Target, a SinR family protein from Actinomycetes: MTAYLVSYDLKAPGKNYDSLIKYLKSHTNWWHHLGSTWVIVTNLSATQLRDGIAEHADDNDKFLVVKSGGIGAWSGFSTEGSEWLRKQL

Starting design, an 88-residue minibinder: MSLSSLEILKKVLKALKEIDKSIKAKDSEEKKLKKAVKALIKIAKKAIKTGDKDLIKQMIDIIDKAYDGHGTGAITQVAEDLEEILAQ

Backbone model:
Amino acid sequence: MTAYLVSYDLKAPGKNYDSLIKYLKSHTNWWHHLGSTWVIVTNLSATQLRDGIAEHADDNDKFLVVKSGGIGAWSGFSTEGSEWLRKQL
Amino acid sequence: MSLSSLEILKKVLKALKEIDKSIKAKDSEEKKLKKAVKALIKIAKKAIKTGDKDLIKQMIDIIDKAYDGHGTGAITQVAEDLEEILAQ
Repeated sequence: MTAYLVSYDLKAPGKNYDSLIKYLKSHTNWWHHLGSTWVIVTNLSATQLRDGIAEHADDNDKFLVVKSGGIGAWSGFSTEGSEWLRKQL
Repeated sequence: MSLSSLEILKKVLKALKEIDKSIKAKDSEEKKLKKAVKALIKIAKKAIKTGDKDLIKQMIDIIDKAYDGHGTGAITQVAEDLEEILAQ
């Protein structure tokens, strides 16, 4: 299993947003305590995850998928959101 | 409740039992999740016995509250199966 930071910039979030959310939530573990940034735990490669995201988005949308290095710092999340990050990054 | 809805609900019960086994309850987040999943199992058994679709709505509400902001693919599939029952 690999943890990825996923961030997107959607030009017209509406029609495809529900299918994108369902896709991101279909992975082994998911975290979404930011507006457009997730942590996704999956068996997929970064390329495969990006390609799956693209199936739920428009041609003009932007995505970034970056493998977690296992170290992070954060502020402002709930206790549960923070505990999740400690376990999964 | 139709026969296909009942079969979906039995699938849901099996999945919830596997989710419960996977939660180690080592911290406050996991303890809250395990409590929610045990409640879901109890409600699923009652829904199977009674056919009461209001119990299905109650299960979806519990999932939405317990998995707010993070979760697993396994619970996502349970929620989708429950929504399919209500769509029938």

The target site has an exposed strand (T28 to W31) flanked by loop residues H27, H32 and H33. A helix carrying K25 and S26 lies on one side, and another carrying E80, E83, W84 and K87 on the other. All structures here are modeled, and every binding effect is a prediction drawn from them. Mutations are in the binder, and the parent is the best design so far.

## Design 1: S28G, G69R

Binder S28, in helix 2, grazes target T79 and E83, while loop residue G69 hydrogen bonds through its backbone to target H32 and H33. The predicted effect on binding is a large reduction. No reliable pose emerges. Glycine may loosen the helix, or arginine may sit poorly beside the histidines, but their effects cannot be separated.

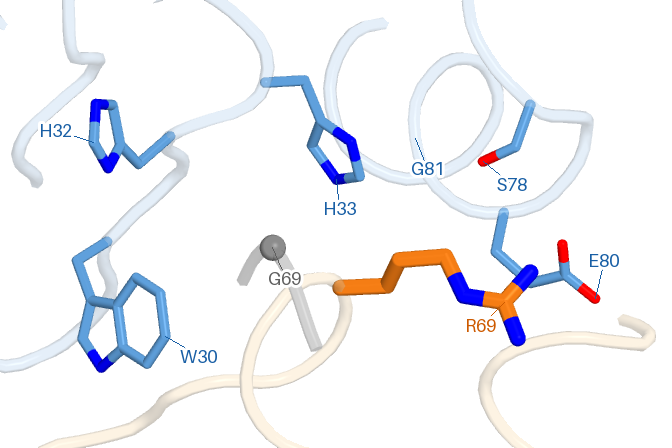
G69R overlaid on the parent's pose near target W30, H32 and H33, with the old side chain gray, the new orange and the target blue. Each close-up shows one of several predicted models, with close polar atoms joined by dashes; the discussion ignores those that don't recur across predictions.

## Design 2: E29N, G73S

E29, in helix 2, packs against target E80 and forms a salt bridge with K87. G73, in helix 4, makes backbone hydrogen bonds to target H27 and T28. Under these mutations, the interface is expected to weaken. The serine keeps those bonds and touches target S26, while the asparagine retains only the E80 contact. The lost salt bridge or crowding at 73 could be responsible.

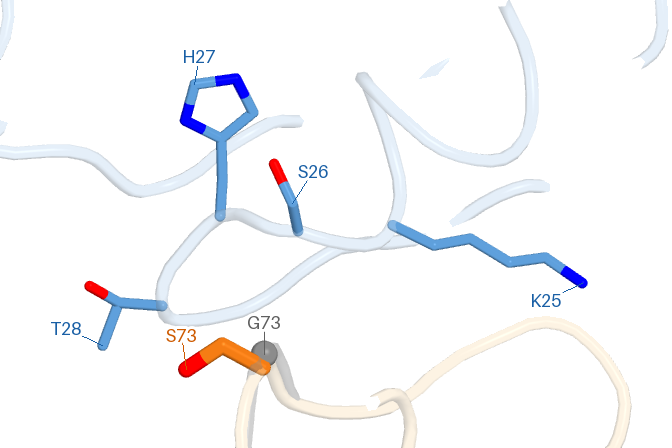
G73S with target K25, S26, H27 and T28.

## Design 3: L33H

Binder L33, in helix 2, has no lasting contact with the target. The variant is predicted to bind more tightly than the parent, and L33H is carried forward. The histidine makes no steady contact either, so contacts do not explain the gain.

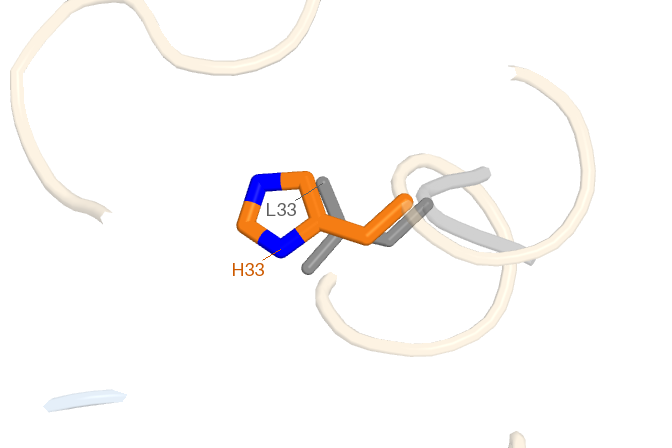
L33H, with no target residue close enough to draw.

## Design 4: G69A, H70Q, T72L

G69 bonds to target H32 and H33. In the binder's short strand, H70 packs against target W31, E80 and W84 and hydrogen bonds to H33, while T72 makes a backbone hydrogen bond to W30. The computed effect is a large drop in binding. The model finds no dependable pose, which suggests disturbed strand pairing without singling out a mutation.

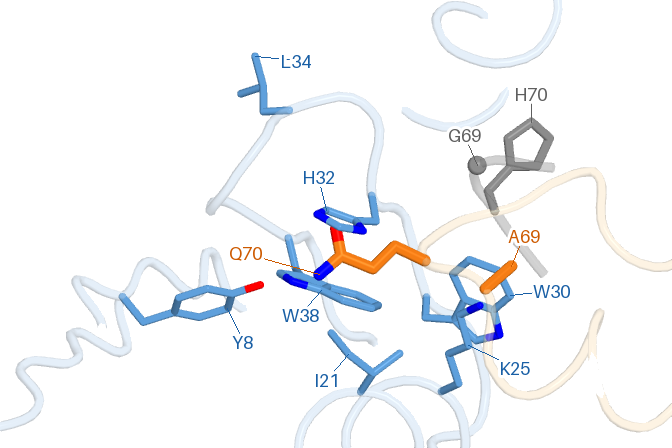
H70Q and G69A overlaid on the parent's pose near target K25, W30, H32 and L34.

## Design 5: T72N

Here only T72, with its backbone bond to target W30, changes. The modeled interface becomes much weaker. The asparagine loses that bond and merely brushes target K25 and H27 through W30. Threonine's branched side chain favors an extended backbone, so it probably holds the strand in shape for pairing.

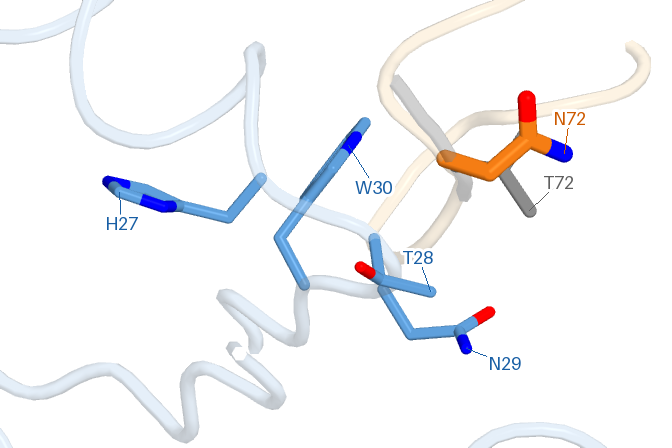
T72N with target H27, T28, N29 and W30.

## Design 6: D27N, E29Y, H70Q

Loop residue D27 and helix residue E29 both touch target E83 and form salt bridges with K87. E29 also contacts target E80, and H70 lies against W31, E80 and W84. The complex is predicted to be tighter than the parent's, and all three mutations are kept.

Both salt bridges go. N27 still touches target E83, now without a like charge, and Y29 packs against E80, E83 and W84. Q70 retains target W31, W84 and the H33 hydrogen bond. Reduced repulsion and added aromatic packing are plausible reasons, though no mutation is isolated.

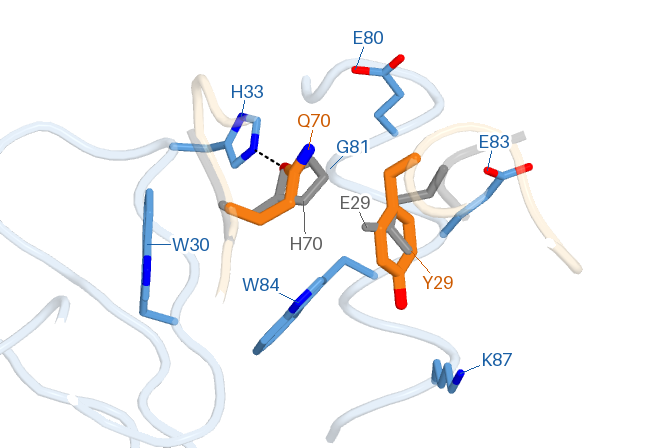
H70Q and E29Y with target H33, E80, E83, W84 and K87.

## Design 7: S28T

In the new parent, S28 hydrogen bonds to target E83 through both backbone and side chain. The predicted effect is a reduction in binding. The threonine preserves those bonds and touches target E80, which binder Q70 now also contacts. These additions do not explain the loss, although a branched side chain may suit the helix less well.

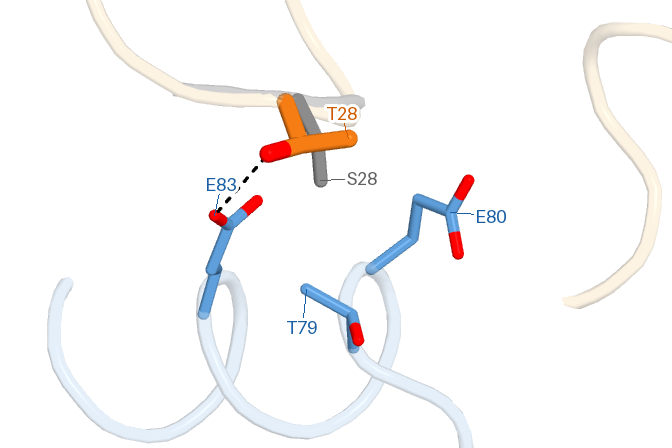
S28T with target T79, E80 and E83.

## Design 8: S28E

The same serine, bonded to target E83, becomes glutamate. The interface is expected to be far weaker. The new side chain only grazes E83, and binder T72 loses its bond to target W30, although Q70 gains contact with E80. An acid beside target E80 and E83 is probably repelled, shifting the binder.

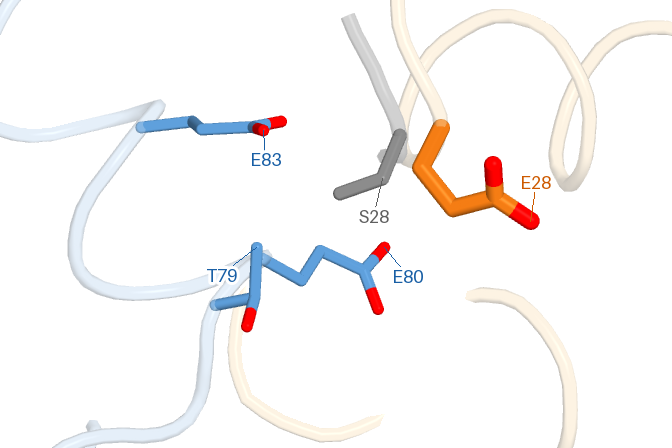
S28E with target T79, E80 and E83.

## Design 9: K26D

K26, in the loop before helix 2, makes no steady target contact. The variant is computed to bind more tightly, and becomes the parent. D26 has no persistent contact either. A longer-range attraction to target K87 is possible, but the contacts leave the reason open.

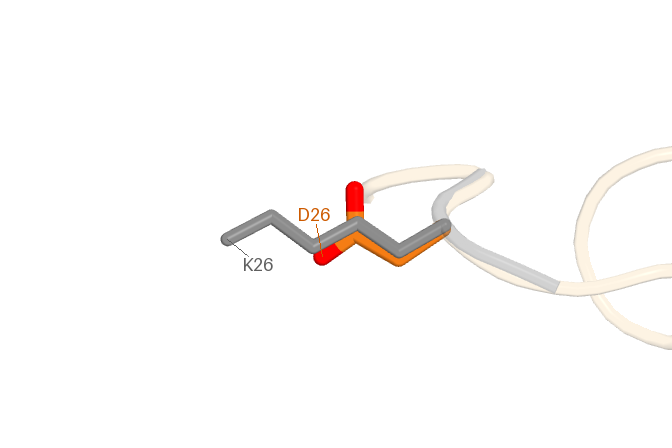
K26D, with no target residue within drawing range.

## Design 10: G71A

G71, in the binder's strand, pairs backbone to backbone with target W30. The predicted effect on binding is a steep reduction. No trustworthy pose remains, suggesting that even a methyl group cannot fit this close to the tryptophan.

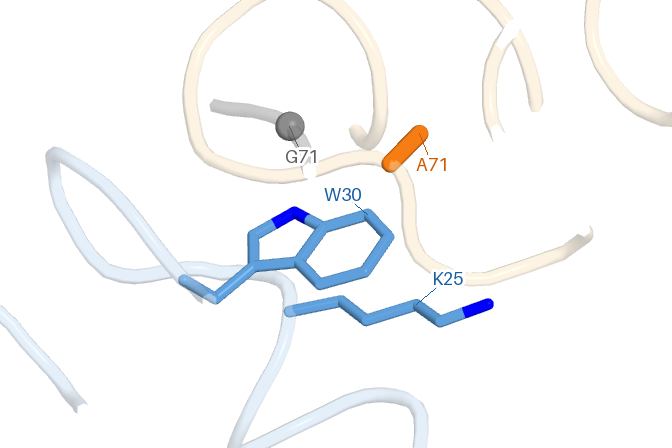
G71A overlaid on the parent's pose near target K25 and W30.

## Design 11: S28D, G71V

These mutations replace the serine bonded to target E83 and the glycine paired with target W30. The modeled interface weakens greatly, with no convincing pose. Either could be enough, since an acid at 28 and a side chain at 71 have each been costly alone.

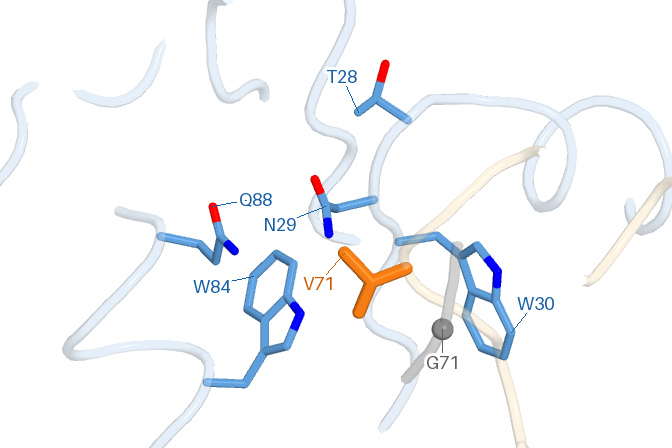
G71V overlaid on the parent's pose near target T28, N29 and W30.

## Design 12: E30H

E30, in helix 2, forms a salt bridge with target K87. The variant is predicted to bind less tightly than the parent. The histidine only packs against K87, and binder D26 takes up a salt bridge there. That substitute apparently does not make up for the glutamate.

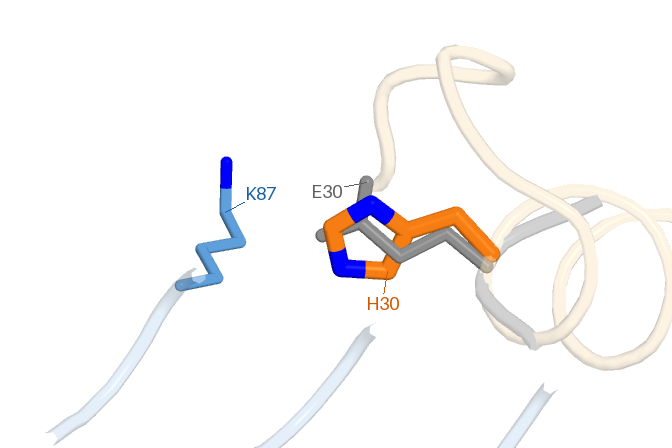
E30H with target K87.

## Design 13: G69M

G69 holds target H32 and H33 through backbone hydrogen bonds. The computed effect on binding is neutral, so the parent stays. Methionine keeps the H32 bond and trades the H33 bond for packing. This position evidently has room for a side chain, and the exchange seems roughly even.

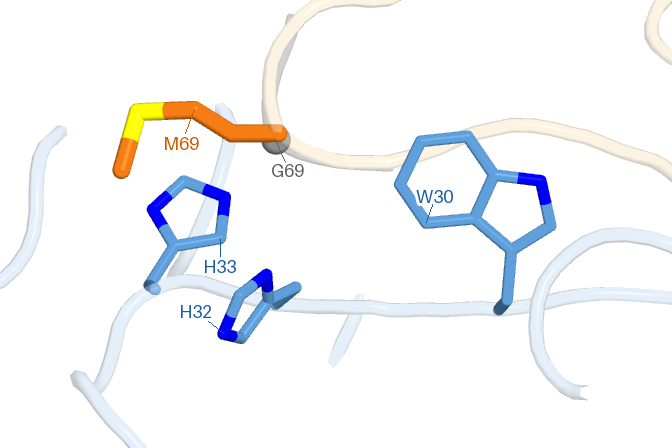
G69M with target W30, H32 and H33.

## Design 14: Y29W, G69F

Y29 packs against target E80, E83 and W84, and G69 bonds to target H32 and H33. Under this pair, the interface is expected to strengthen, and both are carried forward.

Binder W29 covers target E80 and W84, while F69 keeps the H32 bond and rests against H33. Binder Q70 gains a hydrogen bond to the backbone of target E80, and E30 packs against K87. Meanwhile, binder S28 loses its bonds to E83, and K32 its salt bridge with E80. Aromatic packing may outweigh these losses, though neither ring can be credited alone.

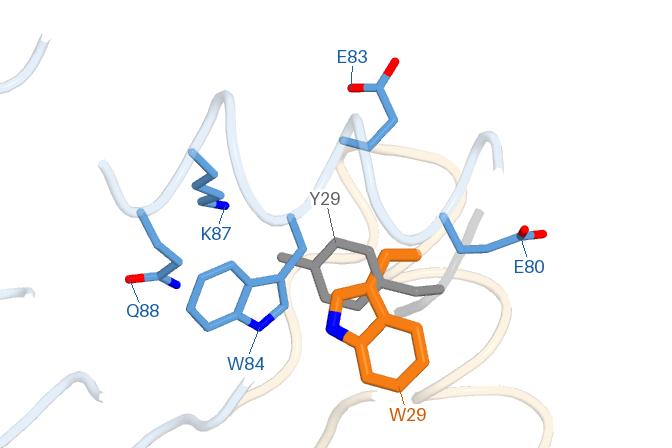
Y29W with target E80, E83, W84 and K87.

## Design 15: W29E, F69G, Q70H

These mutations restore three starting residues. In the parent, W29 packs on target E80 and W84, F69 on H33, and Q70 on W31 and W84. The variant is predicted to bind much less tightly. E29 misses target W84, G69 trades packing for a backbone bond, and H70 lacks glutamine's bond to the E80 backbone. Binder S28 bonds to target E83 again, but lost aromatic packing and an acid returned to an acidic patch probably matter more.

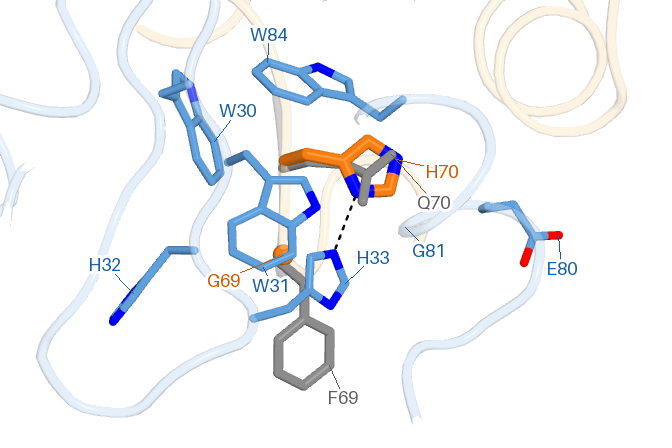
Q70H and F69G with target W31, H32, H33, E80 and W84.

## Design 16: D26Q, G71Y

D26 lightly touches target K87, and G71 pairs with target W30. The predicted effect is a large reduction in binding, and the model settles on no pose. Tyrosine is the likelier cause, given that alanine alone disrupts position 71, but D26Q may contribute.

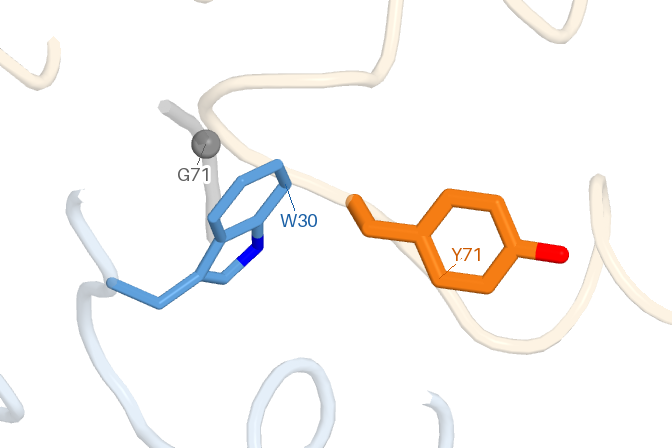
G71Y overlaid on the parent's pose near target W30.

## What the target wants

The best design is design 14, which carries K26D, D27N, E29W, L33H, G69F and H70Q. It is predicted to bind far better than the start, with a confidently modeled interface.

Final sequence: MSLSSLEILKKVLKALKEIDKSIKADNSWEKKHKKAVKALIKIAKKAIKTGDKDLIKQMIDIIDKAYDFQGTGAITQVAEDLEEILAQ

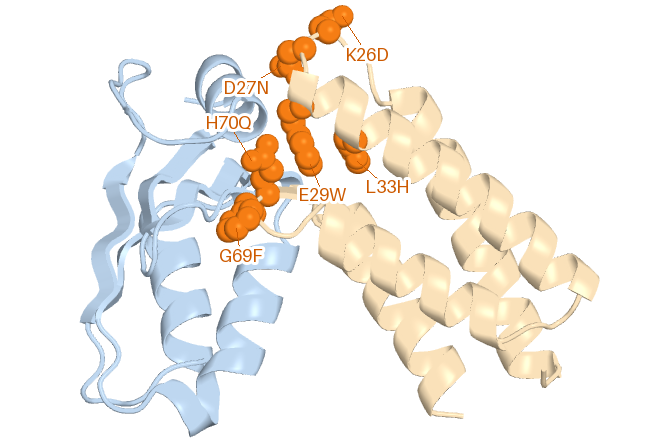
The final complex, target pale blue and binder pale orange, with side chains that differ from the start as orange spheres.

The predictions favor a binder that pairs its backbone with the target's exposed strand and flanking loops. Binder positions 69, 71 and 73 bond to target H32, W30 and H27/T28 respectively, and T76 holds target K25. Glycine at 71 and threonine at 72 appear most important, as every replacement goes with a large predicted loss. Glycine is also the safer choice at 73.

Around this core, the favored combination is tryptophan at 29 against target W84, phenylalanine at 69 against H33, glutamine at 70 for hydrogen bonds to H33 and E80, and neutral asparagine at 27 beside E83. These arrive in groups, so their individual worth is uncertain. Glutamate at 30 suits target K87, and serine is the best residue tried at 28. Binder D26 and H33 each improve the prediction without a clear contact explanation.

The models argue against any side chain at 71, an acid at 28 beside target E80 and E83, and removing the charge at 30.